Q: The site on this target, an ABM domain-containing protein, has a single acidic residue, an aspartate set among leucines, threonines and glycines. How does an 81-residue minibinder sit against it?

The target sequence: MYVQIITLQAPLGKINDLRQFIANEYIPAVSKSPGFVSAHLLEQVDDRDSAKLITYWESQKALEKANTTGLLLGTDTGIIARIPGTRIQRQSYIMQATSQSSQTI

The starting binder: SNLQAIEPTPRQRRHFEQLARKFGAELLYSLRDLDPAKRGRVYFIHRLGELYVLNVYRERTGALTESYSFRSLAEVFRFIN

Predicted starting complex, target first:
Amino acid sequence: MYVQIITLQAPLGKINDLRQFIANEYIPAVSKSPGFVSAHLLEQVDDRDSAKLITYWESQKALEKANTTGLLLGTDTGIIARIPGTRIQRQSYIMQATSQSSQTI
Amino acid sequence: SNLQAIEPTPRQRRHFEQLARKFGAELLYSLRDLDPAKRGRVYFIHRLGELYVLNVYRERTGALTESYSFRSLAEVFRFIN
């Protein structure tokens, strides 16, 4: 399992616009990428303008293709076009260890 | 000062053409950072209306790692340095 963490810093007063764009446009678009597993938008409790988008991928190839070309490159420019001043950082990880609770939501 | 002009790859050029069509984002500069502390960084700077978008790639992998916008090129180059 491969993971990309996208750190998003909204400009002052724009976190709601950023959340709506990520939830309604960005995630639906990226979820169509080959090898996409899931995505989770997290908002920082102590910093209202700070968020992380955690994306899960089946393979390194799928993540590398999505990260280097195509829709993901265009959506960073799209985020900035929609919410000028947004700062975006991307870091990729290989999941080496995991554990799960057997709880049902 | 510590920046080298480079040519985008054909694949990158096709993507920048898509950005221009989709968002009006015009590529202005393609630069490699020669600073040893920033080794392996490549910059693509686009004009997007009144903004200048800085996209930072890791050259070895071609991965997009950071994206920012500024109101002037002076701010972009100040941020890079």

A: Binder S67 hydrogen-bonds to that aspartate, D76, from strand 5, which pairs with the target's backbone at I88 and R90. Binder helix 1 and strands 3 and 4 cover target residues from T69 to P84. All structures and effects on binding here are computed by a prediction model, not measured.

Q: Round 1 makes L19V and F23N in binder helix 1, where L19 touches target L73 and T77, and F23 touches target T77 and G78. Does the pair strengthen binding?

A: No, predicted binding gets weaker. V19 keeps its partners, while N23 touches T77 and hydrogen-bonds to the target's G74 backbone. Less nonpolar bulk may be the cause, though neither mutation is isolated.

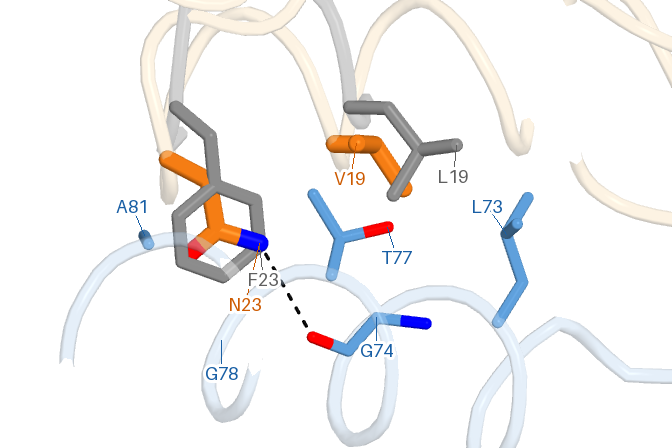
L19V and F23N near target L73, G74, T77 and G78, with old side chains gray, new ones orange and target residues blue. Dashes in these pictures mark polar contacts in a single prediction; the text counts only contacts that most of the models share.

Q: Round 2 brings H15F and E66D. H15 touches target T69 and hydrogen-bonds to the G70 backbone, while E66 rests against target Q89. Is that an upgrade?

A: No, a predicted downgrade. F15 lies against target T68, L72 and T75, and D66 hydrogen-bonds to Q89. Losing histidine's hydrogen bond may hurt, but either mutation could be responsible.

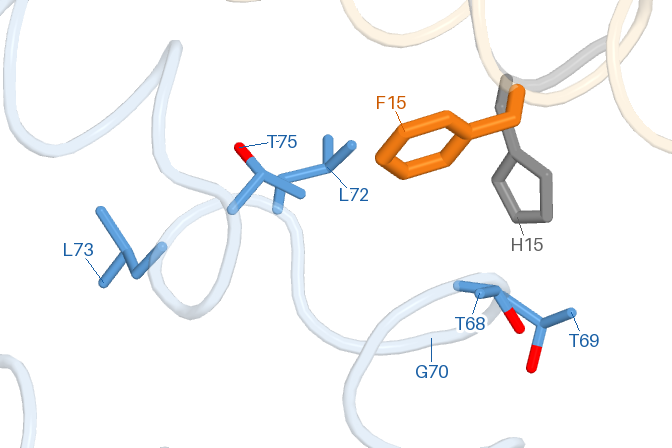
H15F with target T68, T69, G70, L72 and T75.

Q: Binder S69, on strand 5, hydrogen-bonds to the backbone of target G85. How would you characterise S69W in round 3?

A: Strongly unfavourable in the prediction. The binder can no longer be placed reliably. Tryptophan probably cannot reproduce serine's close polar contact with this loop.

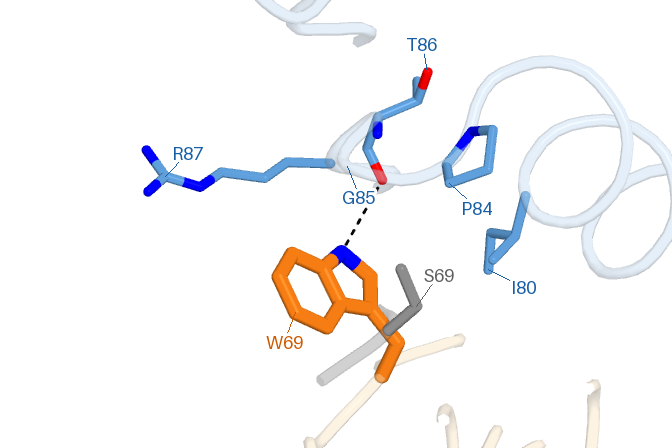
S69W with target P84, G85 and T86.

Q: Binder T65 pairs with target R90, backbone to backbone. Does T65S in round 4 compromise recognition?

A: Yes, modelled recognition suffers. The hydrogen bond survives, so the contacts don't explain it. Threonine's branched side chain may simply favor the strand shape more.

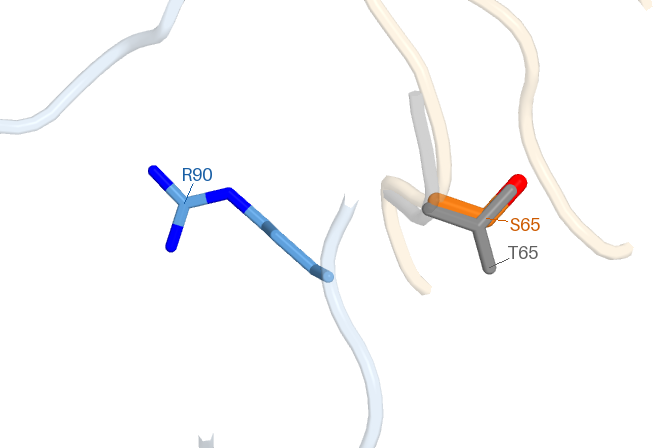
T65S beside target R90.

Q: Binder Y68 leans on target R87 and hydrogen-bonds to Q89. Is round 5's Y68F worth keeping?

A: No, computed binding declines. F68 still meets R87 but lacks the hydroxyl to bond with Q89. Binder E66 picks up a bond to Q89, apparently without making up the loss.

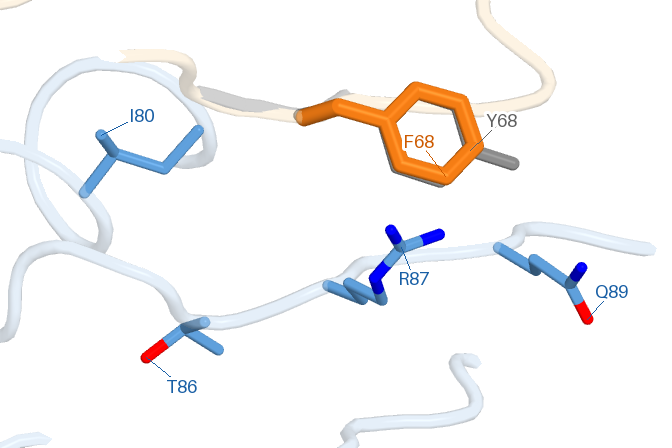
Y68F with target R87 and Q89.

Q: On binder strand 4, L51 sits against target P84. Does L51R in round 6 strengthen binding?

A: No, binding is expected to weaken. R51 still reaches P84, but a flexible, charged side chain is probably a poorer match for proline's nonpolar ring.

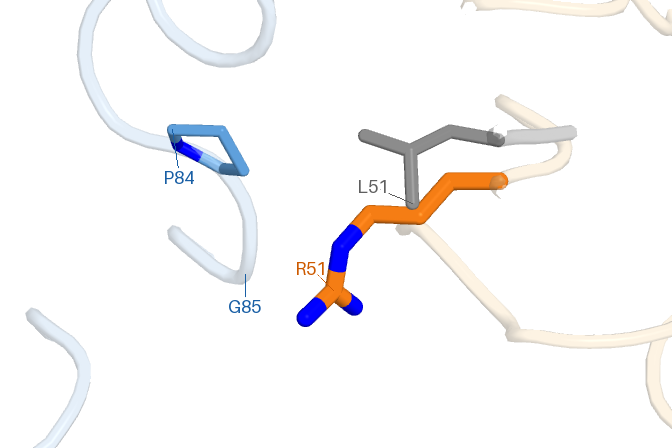
L51R with target P84 and G85.

Q: Suppose round 7 swaps in S69V, replacing the serine that bonds to target G85. Would that be an upgrade?

A: No, a large predicted downgrade, with no dependable placement of the binder. Valine is much smaller than tryptophan, which suggests that the missing hydroxyl is the shared problem, though space may also be tight.

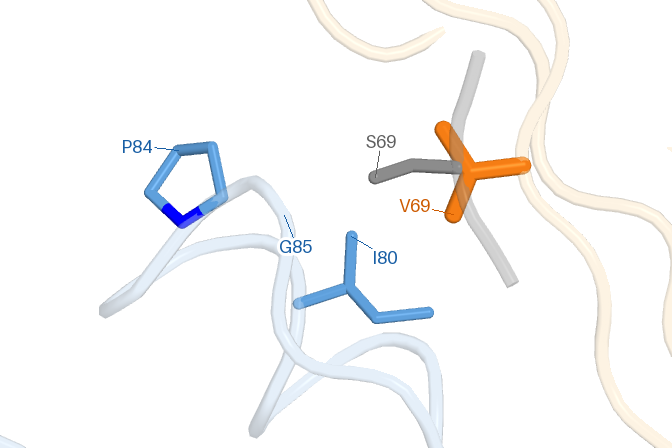
S69V with target I80, P84 and G85.

Q: Round 8 combines E50D, at a loop position with no lasting target contact, and V53I, where valine touches target I80. What is the effect?

A: Favourable: predicted binding improves, and both mutations enter the running best. D50 makes no stable contact, I53 stays on I80, and binder R11 now meets target T68. The extra carbon may fill space beside I80, but the credit cannot be assigned to either mutation alone.

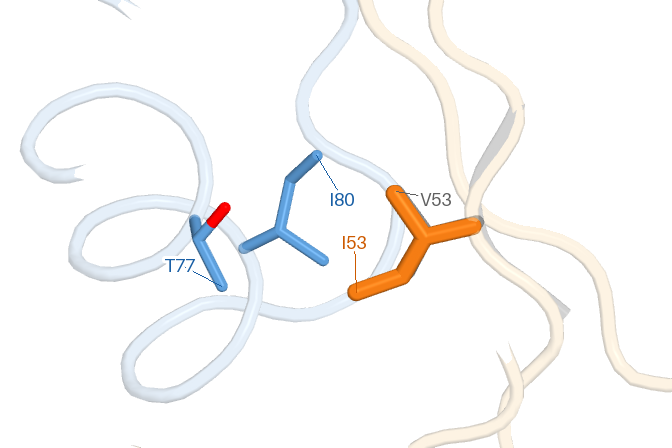
V53I with target T77 and I80.

Q: Binder E66 lies against target Q89. Does E66R in round 9 compromise recognition?

A: Yes, severely, according to the model. R66 holds no consistent contact with the target. Reversing the charge near target R87 and R90 plausibly introduces repulsion.

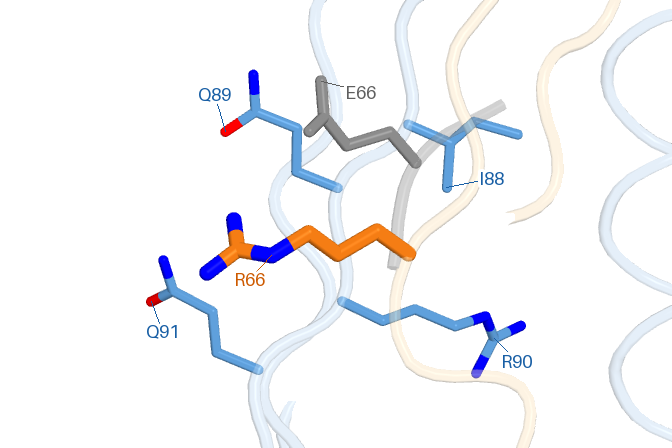
E66R with target I88, Q89, R90 and Q91.

Q: Binder F23 covers target T77 and G78. Would F23L, in round 10, be worth adopting?

A: No, predicted binding declines. L23 keeps T77 but loses G78, and contacts gained elsewhere don't compensate. A flat ring likely suits the shallow surface over glycine, which asparagine also fails to cover.

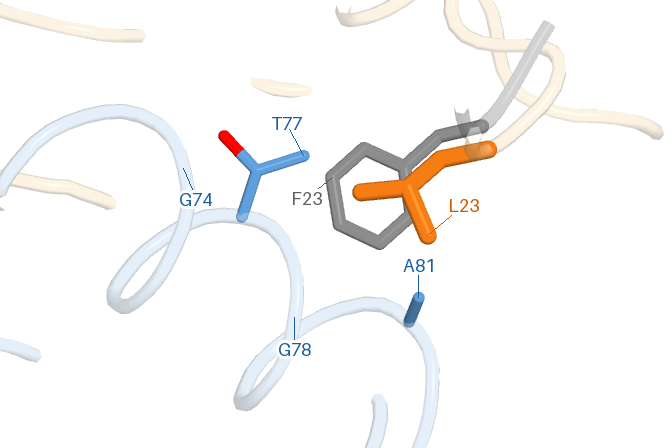
F23L with target G74, T77, G78 and A81.

Q: Round 11 pairs I53R with T65Q. I53 touches target I80, and T65 bonds to the target's R90 backbone. Do they strengthen binding?

A: No, computed binding gets far weaker, and the binder shifts. R53 keeps I80, forms a salt bridge with target D76 and bonds to the I88 backbone. Q65 trades R90 for target S92, and helix 1 loses contacts with target T68 and T69. The new polar contacts seem not to repay the disturbed strand pairing, whichever mutation causes it.

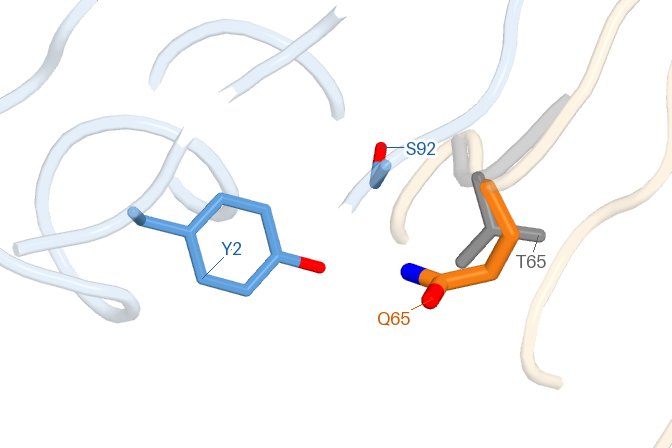
T65Q with target Y2 and S92, the old binder laid onto the new pose.

Q: In the running best, H15 touches target T68, T69 and G70, bonding to the backbones of T68 and G70. Is H15Q in round 12 an upgrade?

A: Yes, a predicted upgrade, and it joins the running best. Q15 keeps the T68 bond and rests on G70. Having fewer contacts doesn't explain the gain, but flexible glutamine may reach that backbone with less strain.

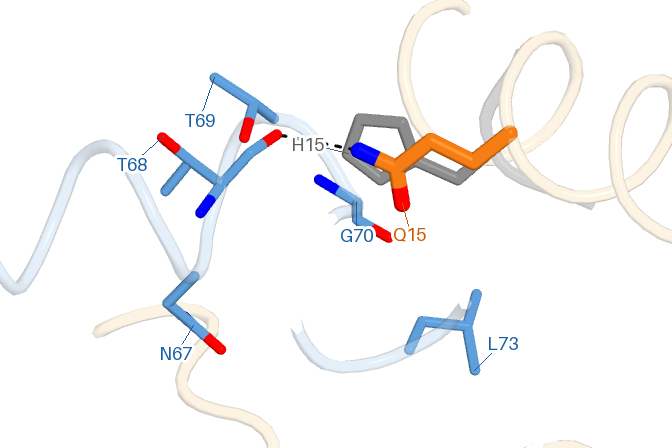
H15Q with target T68, T69 and G70.

Q: Binder N55, on strand 4, only grazes target L73. How would you characterise N55F in round 13?

A: Neutral: modelled binding is essentially unaltered, so N55 stays. F55 does settle against L73, but binder L19 and L64 already cover that leucine, perhaps leaving little to gain.

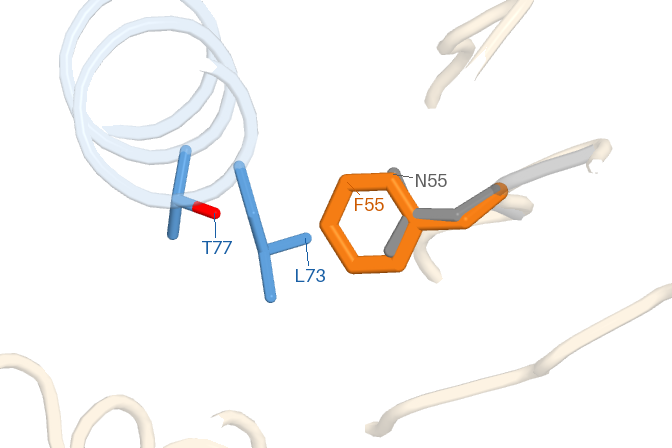
N55F with target L73 and T77.

Q: A20 in binder helix 1 has no regular target partner. Does A20R in round 14 compromise recognition?

A: No, predicted recognition is about the same, and A20 stays. R20 finds no partner either, presumably because it lies outside the interface.

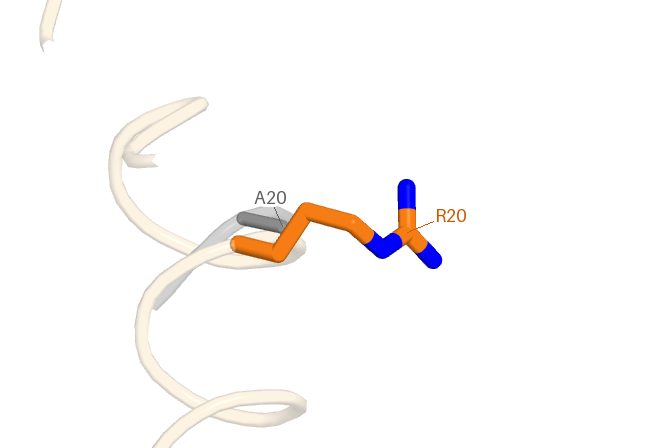
A20R, with no target residue near enough to draw.

Q: Round 15 combines N55F with Y57L. Both original residues just brush target L73. Is the pair worth keeping?

A: Not especially; computed binding barely changes, and neither is kept. F55 meets L73, while L57 makes no firm contact. Helix 1 gains contacts with target L73 and G74 as its L19 loses T77, so the changes may cancel.

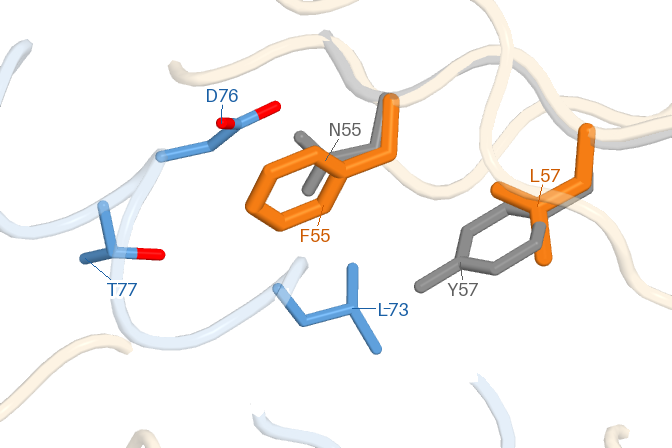
N55F and Y57L with target L73, D76 and T77.

Q: Binder Y68 still touches target R87 and bonds to Q89. Does Y68W in round 16 strengthen binding?

A: No, predicted binding gets much weaker. W68 touches both but loses the hydrogen bond, as phenylalanine does. That points to tyrosine's hydroxyl, with tryptophan's bulk a possible further cost.

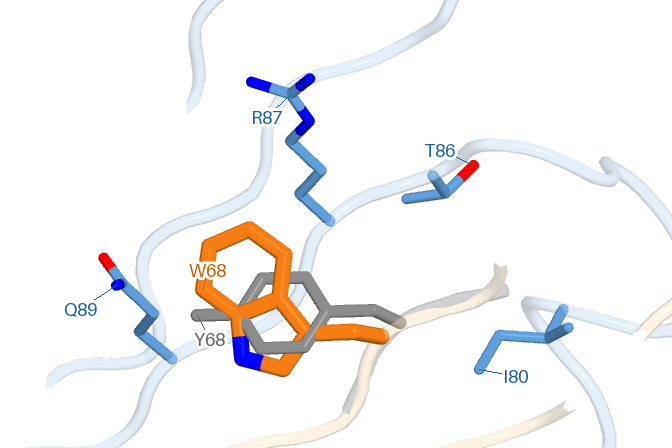
Y68W with target R87 and Q89.

Q: Round 17 makes L19V and L64S. L19 touches target L73 and T77, while L64 touches target L72 and L73 and makes a backbone hydrogen bond to N67. Would that be an upgrade?

A: No, a steep predicted downgrade. The binder shifts, V19 meets target G74 and T77, S64 only skims target R90 and Q91, and binder F23 loses T77. Uncovering the target's leucines is a likely cause, though the two mutations cannot be separated.

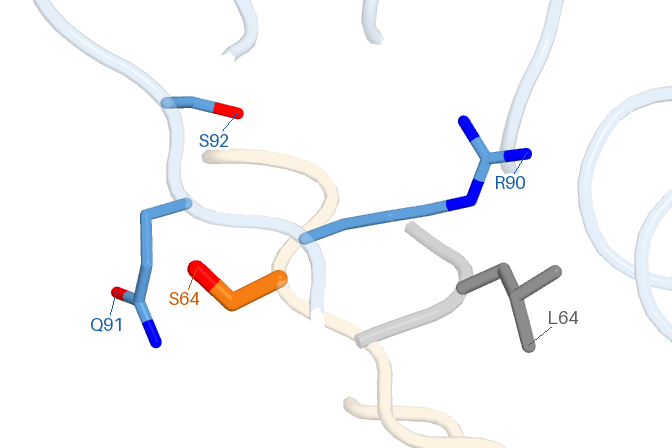
L64S with target R90, Q91 and S92, the old binder laid onto the new pose.

Q: Which design comes out best overall?

A: The one carrying E50D, V53I and H15Q, which is predicted to bind far better than the start, with a confidently modelled interface.

Its sequence: SNLQAIEPTPRQRRQFEQLARKFGAELLYSLRDLDPAKRGRVYFIHRLGDLYILNVYRERTGALTESYSFRSLAEVFRFIN

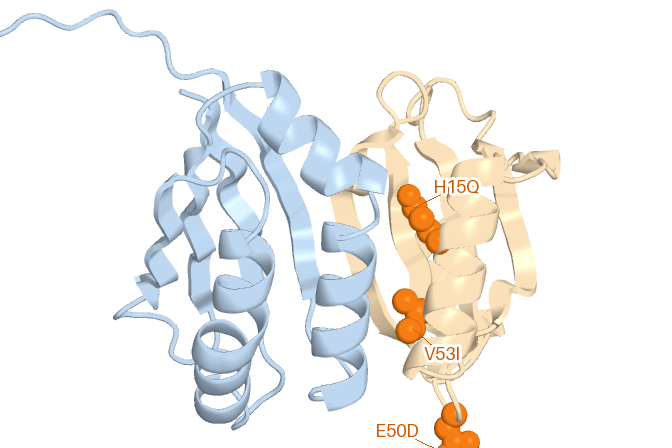
The final complex, target pale blue and binder pale orange, with side chains that differ from the start as orange spheres.

Q: What does this target want from a binder?

A: The predictions favor a strand paired with target I88 and R90, carrying particular polar side chains: threonine at binder position 65, glutamate at 66 beside target Q89, serine at 67 for target D76, tyrosine at 68 for Q89, and serine at 69 for the target's G85 backbone.

Alongside that strand they favor nonpolar cover, with binder L19 and L64 over target L73, the F23 ring over target T77 and G78, L51 on target P84, and I53 on target I80. Glutamine at binder position 15 suits the target's T68 backbone.

They argue against arginine at binder positions 51 and 66, and possibly 53, against removing the hydroxyls at 68 and 69, and against shrinking the nonpolar side chains over the target's helical stretch. Extra bulk at binder positions 20 and 55 brings no predicted benefit.